User: How can a small protein grip a surface where greasy side chains lie among amides and acids? It has to cover the nonpolar parts without stripping water from polar groups and leaving them unpaired. The site is on amidophosphoribosyltransferase from Lacticaseibacillus, and the binder is a 64-residue minibinder.

The target sequence, possibly one domain of the enzyme: MRWQQTEPLLHHRALFTYNTAMKAFIQQYKGLGDYQLHAAFISEIDLNPARHQVLVPITSEATHYQRRGFDPVLGLFAHLPLQQWLVKHATDRPQASKNRRERLATPQSFTVKGDVDFAGINHVRLLDDLYTTGRTLYHAAAALRDAGFHGTITSFSLIR

The starting binder: SLAERYQELLRTVVDSAENDEDPSDRRQAAIIARHLRRFIRALQRRYRALGLPFDVEILPVRLR

Predicted complex (target, then binder):
Amino acid sequence: MRWQQTEPLLHHRALFTYNTAMKAFIQQYKGLGDYQLHAAFISEIDLNPARHQVLVPITSEATHYQRRGFDPVLGLFAHLPLQQWLVKHATDRPQASKNRRERLATPQSFTVKGDVDFAGINHVRLLDDLYTTGRTLYHAAAALRDAGFHGTITSFSLIR
Amino acid sequence: SLAERYQELLRTVVDSAENDEDPSDRRQAAIIARHLRRFIRALQRRYRALGLPFDVEILPVRLR
Repeated sequence: MRWQQTEPLLHHRALFTYNTAMKAFIQQYKGLGDYQLHAAFISEIDLNPARHQVLVPITSEATHYQRRGFDPVLGLFAHLPLQQWLVKHATDRPQASKNRRERLATPQSFTVKGDVDFAGINHVRLLDDLYTTGRTLYHAAAALRDAGFHGTITSFSLIR
Repeated sequence: SLAERYQELLRTVVDSAENDEDPSDRRQAAIIARHLRRFIRALQRRYRALGLPFDVEILPVRLR
């Protein structure tokens, strides 16, 4: 084996599966826009960062925030010292045909804010509400790498 | 009303903790119910301190 992809896989942790109870919670929290529920799991979400670690939330596009009135990820992790380093871009692009070049050009839906400084930071933990395929987390991690972050990237969500 | 919505949510989660087919789902629902019960009690205390009604029956989870 002459060469191997060495990009570290994201080590992901989640508290709950997407079971009946979590579906009911998410329907009320996100579906009905019940912000008060954001604090329901504070005691289970103990992710205080270690020295040289930062917590970076996967935030929604501005249009979703305007419709719902709050960001679900910021709400769930509001008790933690969050660093909002990422901007998610609108992804309403027509995919009329999907060729190999289009697959290669379907890049990050995220960028790192221009005033972010990585000095002294060894570890980023990405925070999300729900893990499905990991695509969002992979794109967020790629945006950090493109911006010059070379430390460890891991992730966490409430639900998987 | 708000209280009715929390009553329904708690009822759904407690029912899941008691009756879901998968034992792992029942265990997680019991944990979720515990947190919701604590959250709802705290919210009731806050409404009481403000002189506002918030009537939710705090449903127990029967252990199996």

Reply: All the structures here, and every shift in binding, are computed predictions that no measurement has confirmed.

The binder uses two helices. On the first, Y6, L9, T12, V13 and S16 run along the target from D34 and L37 to T20. On the second, Q28 meets the target loop around T17, I32 sits among target F16, A21, M22 and F41, and H35 and F39 lie against the target stretch from Q36 to E44. This design is the current lead until a candidate outranks it.

User: What happens with L to M at position 9 and L to R at position 36?

Reply: The candidate ranks far lower. Binder L9 rests against target A24, Q28 and L37, while L36, on the second helix, grazes target L37 and A40. The candidate cannot be placed reliably, so its contacts are unknown. A charge beside this nonpolar patch may be costly, but either swap could be responsible.

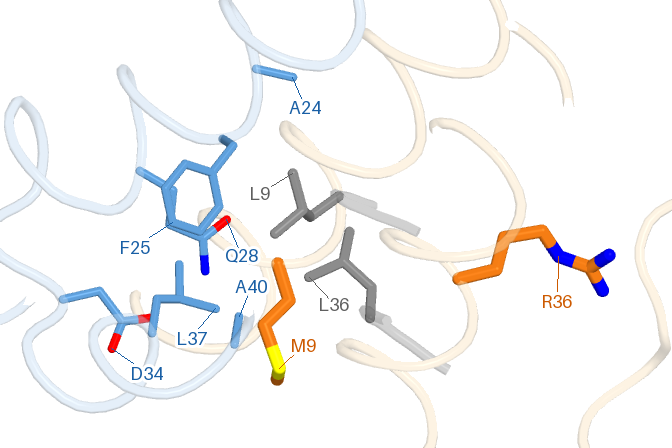
L to M at 9 and L to R at 36, laid onto the earlier pose, with old side chains gray, new ones orange and target residues, including A24, Q28, L37 and A40, blue. Each close-up shows one of several predicted models, with close polar atoms joined by dashes; the text goes by what most predictions agree on, which may be fewer bonds.

User: And Q to M at position 28 with F to Y at position 39?

Reply: This pair is predicted to bind much more weakly. Binder Q28 hydrogen-bonds to target N19 and to both the side chain and backbone of T17, whereas methionine only leans on target F16 and T17. Binder Y39 gains hydrogen bonds to target Q36 but leaves L37. The lost loop bonds are a plausible cause, though the swaps are not separated.

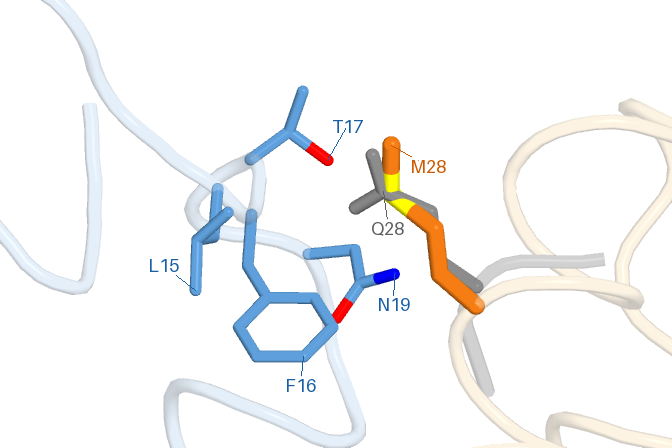
Q to M at 28, beside target F16, T17 and N19.

User: What about Y to W at position 6 with R to Q at position 34?

Reply: It is far inferior by the score. Tryptophan keeps the tyrosine's hydrogen bond to target D34 and its contact with L37, while binder Q34 loses the arginine's faint touch on target E44. Elsewhere, binder S16, H35 and F39 lose their links to target T20, S43 and L37, respectively. The larger ring may shift the binder, but its effect is not isolated.

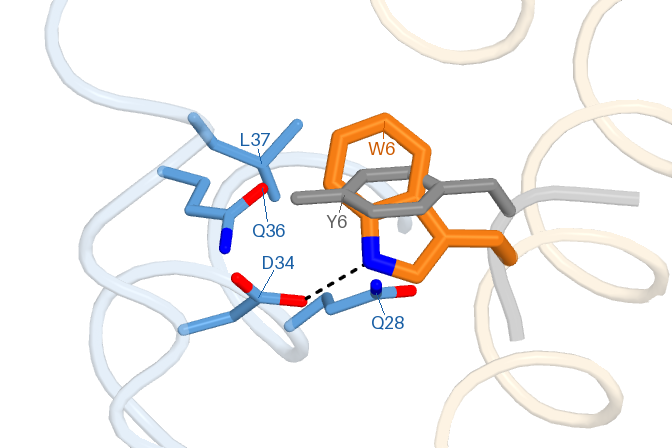
Y to W at 6, near target D34 and L37.

User: How does P to E at position 60 fare?

Reply: It ranks about level, so the current lead stays. This binder loop position makes no lasting contact with the target as either residue, which probably explains why the added charge matters little.

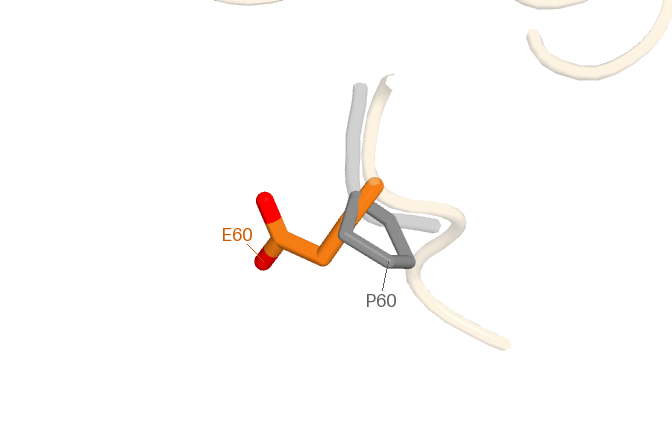
P to E at 60, with no target residue close enough to draw.

User: What does L to K at position 9 do?

Reply: By the model, it makes the design far less likely to bind. Leucine's fit against target A24, Q28 and L37 gives way to a complex too uncertain to interpret. The likely problem is putting a charged group, which prefers water, on a largely nonpolar patch.

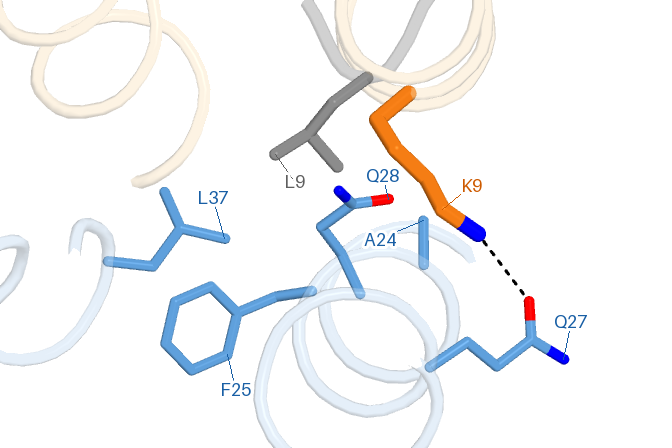
L to K at 9, among target A24, F25, Q28 and L37.

User: And Q to F at position 28?

Reply: The candidate ranks much lower. The ring still touches target F16, but it cannot make glutamine's hydrogen bonds to target T17 and N19. Binder I32 also loses contact with target F16. Methionine and phenylalanine forfeit the same bonds, suggesting that this loop needs a polar partner.

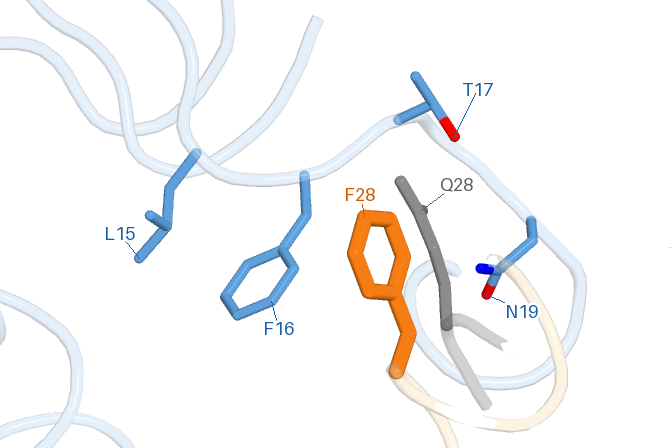
Q to F at 28, facing target F16, T17 and N19.

User: What about H to S at position 35?

Reply: This candidate is predicted to bind more tightly and becomes the current lead. Serine keeps histidine's contact with target F41 and a hydrogen bond to E44, while giving up the bond to target S43. Binder R38 now bonds to that residue, and binder F39 reaches target A39. A smaller polar side chain may let the second helix settle more comfortably.

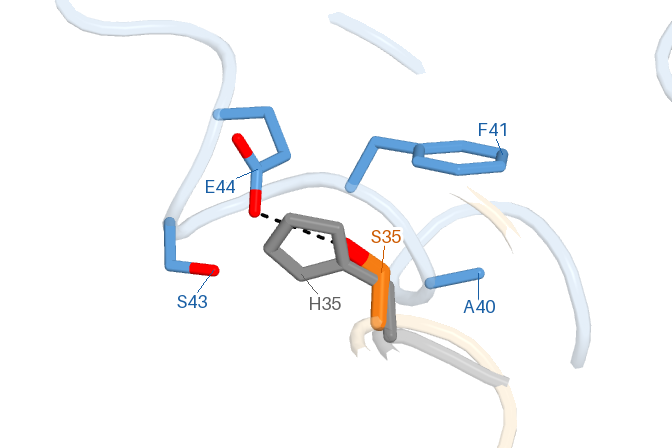
H to S at 35, with target A40, F41, S43 and E44.

User: With S35 in place, what of L to V at position 43 and Y to N at position 47?

Reply: Predicted binding is essentially unchanged, and neither swap is kept. Both sit late in the second helix, near target Q36. Valine only brushes it where leucine makes fuller contact, and asparagine loses tyrosine's slight touch, so this edge seems to tolerate some trimming.

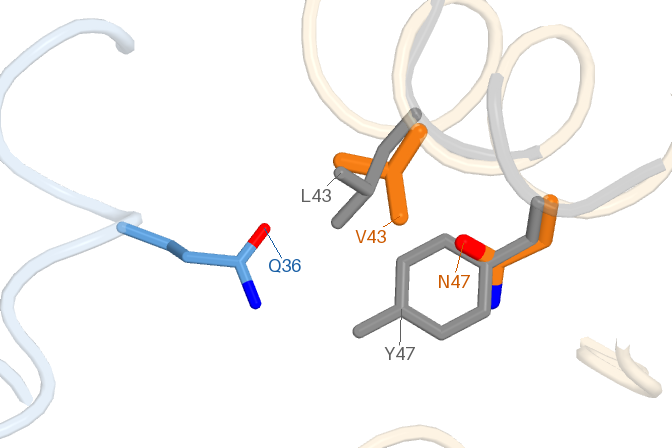
L to V at 43 and Y to N at 47, near target Q36.

User: How about I to V at position 31 with I to M at position 32?

Reply: That pair is inferior by the score. Binder V31 keeps target F16 and adds E44, and M32 meets the same nonpolar cluster as isoleucine. These contacts alone do not explain the drop. Binder Q28, however, loses its hydrogen bond to target N19, so the altered shapes may disturb the neighboring loop contact.

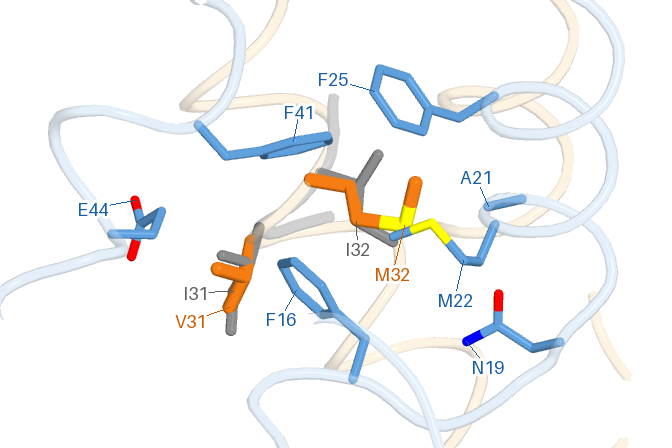
I to M at 32 and I to V at 31, with target F16, A21, M22, F41 and E44.

User: And A to R at position 42?

Reply: It ranks about the same and is not carried forward. Alanine, on the second helix, has no stable target contact, while arginine reaches the backbone of target A39 with a hydrogen bond. That bond may be worth little more than the ones to water it replaces.

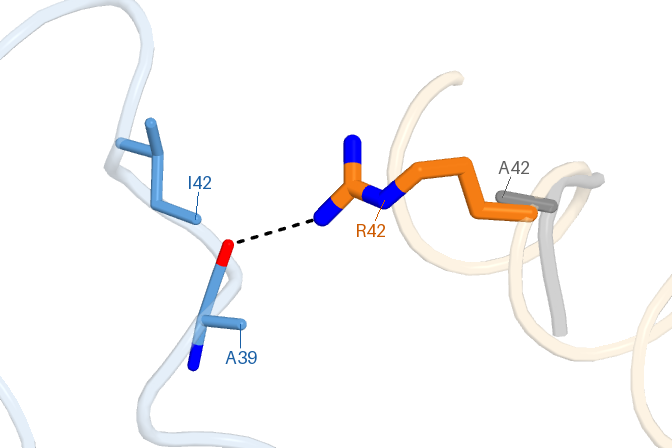
A to R at 42, beside target A39 and I42.

User: What does R to H at position 34 give?

Reply: The candidate is about as likely to bind, by the model, so R34 stays. Arginine only skims target E44, and histidine has no persistent partner. There is apparently little to lose here.

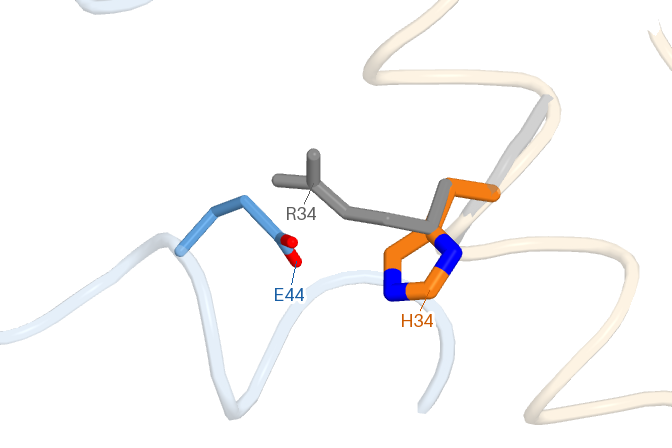
R to H at 34, near target E44.

User: What about F to L at position 39 together with A to R at position 42?

Reply: This candidate is superior by the score, and both swaps join S35 in the current lead. Binder F39 spreads across target Q36, L37, A39 and A40, whereas leucine contacts just L37 and A40. Binder R42 only grazes target A39, and binder R38 trades its hydrogen bond to target S43 for a salt bridge with E44. Since R42 alone is neutral, a compact leucine probably suits this nonpolar spot, though the swaps may act together.

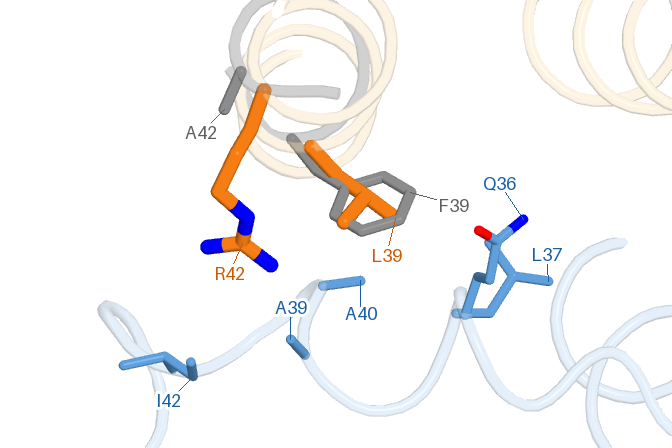
F to L at 39 and A to R at 42, with target Q36, L37, A39 and A40.

User: From there, how does L to S at position 43 do?

Reply: It is predicted to bind far more weakly. Serine loses leucine's contact with target Q36, and the hydrogen bonds from binder Y47 to target Q36 and from binder Y6 to target D34 disappear. Valine is tolerated in an earlier paired candidate, so nonpolar character may matter more here than leucine's full length.

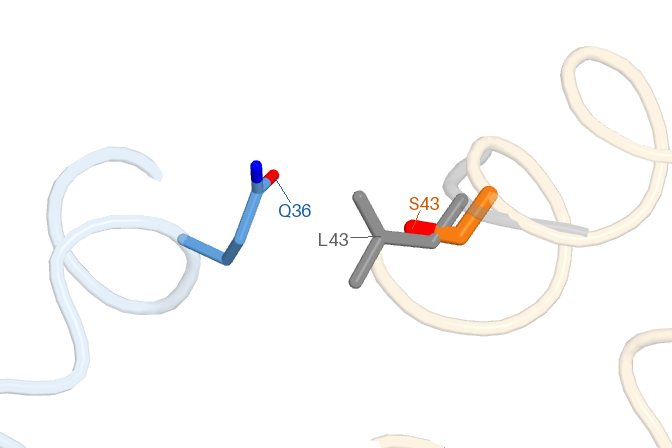
L to S at 43, beside target Q36.

User: And L to P at position 39?

Reply: The two are comparable by the score, and leucine stays. Proline keeps the contacts with target L37 and A40. The binder's R38 salt bridge is lost, while new contacts appear, including binder L36 with target F25. Proline usually strains a helix, so this tolerance deserves caution.

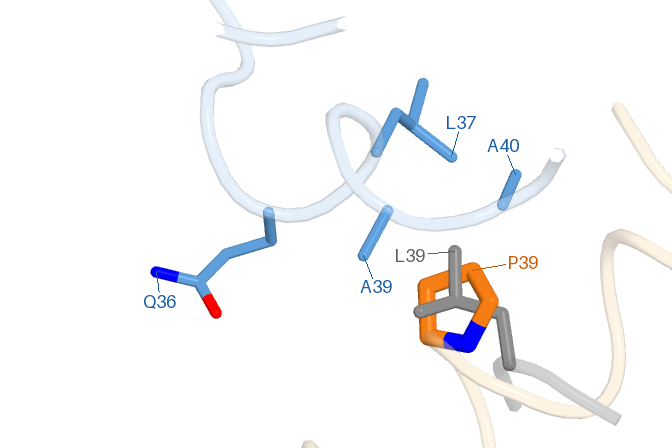
L to P at 39, against target L37 and A40.

User: What about S to L at position 16?

Reply: The candidate ranks lower. Leucine presses on target T20 and A21, which serine hardly reaches, but along the same helix binder T12 and V13 lose target A24 and A21. The extra bulk may prop the first helix away, gaining contact at its neighbors' expense.

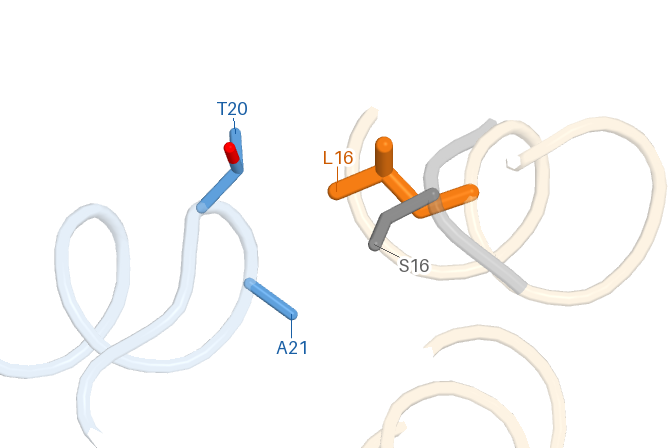
S to L at 16, next to target T20 and A21.

User: How do R to Q at position 5 and R to Y at position 38 fare?

Reply: Together they make binding less likely, by the model. Binder position 5 exchanges contact with target L32 for a hydrogen bond to target Q28. Tyrosine at 38 loses the salt bridge to target E44 and finds no replacement, and binder L9, I32 and S35 each lose some nonpolar contact. The missing charge pair may contribute, but the proline candidate loses it without falling, and neither swap is tested alone.

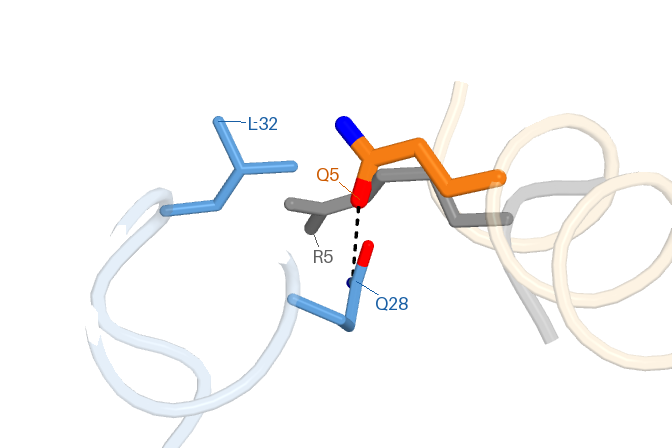
R to Q at 5, near target Q28 and L32.

User: And L to A at position 9?

Reply: It ranks far below the current lead. Alanine loses target A24 and L37 and scarcely reaches target Q28, and binder Y6 also slips off target L37. Taken with the lysine and methionine candidates, this suggests that the patch favors leucine's size, branching and nonpolar surface together.

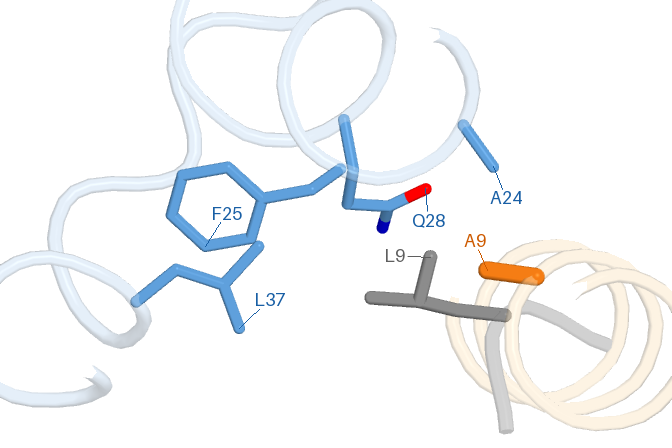
L to A at 9, with target A24, F25, Q28 and L37.

User: What about I to M at position 31 with I to W at position 32?

Reply: The pair is predicted to bind more weakly. Binder M31 keeps target F16 and adds E44. Tryptophan gains target F25, A40 and a hydrogen bond to the A21 backbone, but leaves F16 and M22. Binder S35 also loses target F41 and E44. The big ring may rearrange the fit, though position 31 could share the blame.

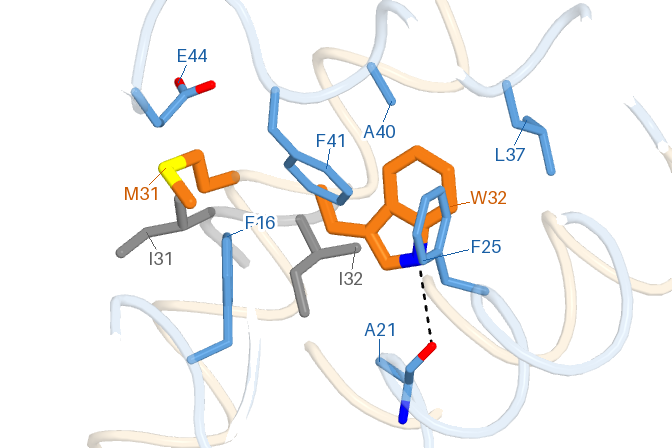
I to W at 32 and I to M at 31, with target F16, A21, F25, A40 and F41.

User: And R to M at position 42?

Reply: The ranking hardly moves, so R42 remains. Arginine's light touch on target A39 disappears with methionine. This position appears to contribute little of its own.

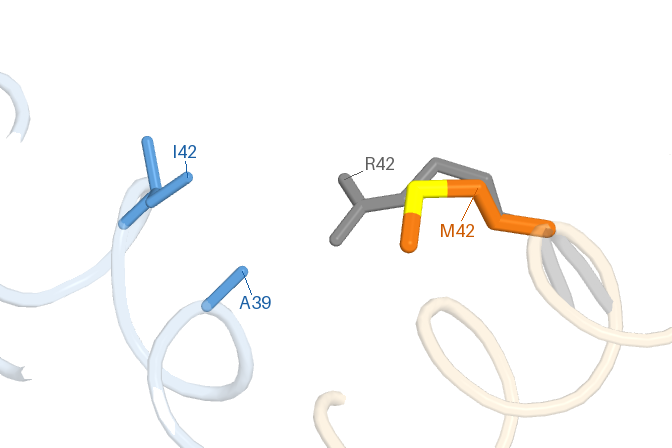
R to M at 42, near target A39 and I42.

User: Which design is best overall?

Reply: The one carrying H to S at position 35, F to L at position 39 and A to R at position 42. It ranks far higher than the start, and its interface is predicted with confidence.

Its sequence: SLAERYQELLRTVVDSAENDEDPSDRRQAAIIARSLRRLIRRLQRRYRALGLPFDVEILPVRLR

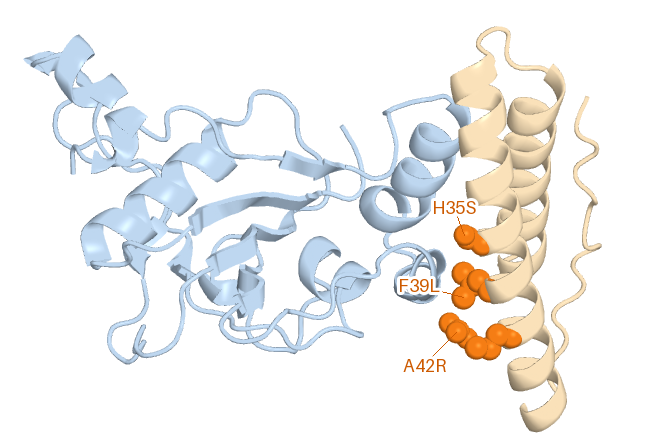
The whole final complex, with the target pale blue, the binder pale orange and side chains that differ from the start as orange spheres.

User: What does this target want from a binder?

Reply: The predictions favor a core of medium-sized, branched nonpolar side chains: binder L9 against target A24, Q28 and L37, I31 and I32 at the cluster around target F16, and L39 on target L37 and A40. Binder position 43, beside target Q36, also seems to need a nonpolar residue.

Around that core they favor matched polar groups: binder Q28 for target T17 and N19, Y6 for target D34, and a small S35 with a positive R38 for target E44. Binder positions 34, 42 and 60 accept the single swaps tried there.

They disfavor charging or shrinking position 9, replacing the amide at 28 with a nonpolar group, and putting serine at 43. Added bulk also fares poorly at 16 and, on the less certain evidence of paired swaps, at 6 and 32. A new contact seems to help little when it displaces those around it.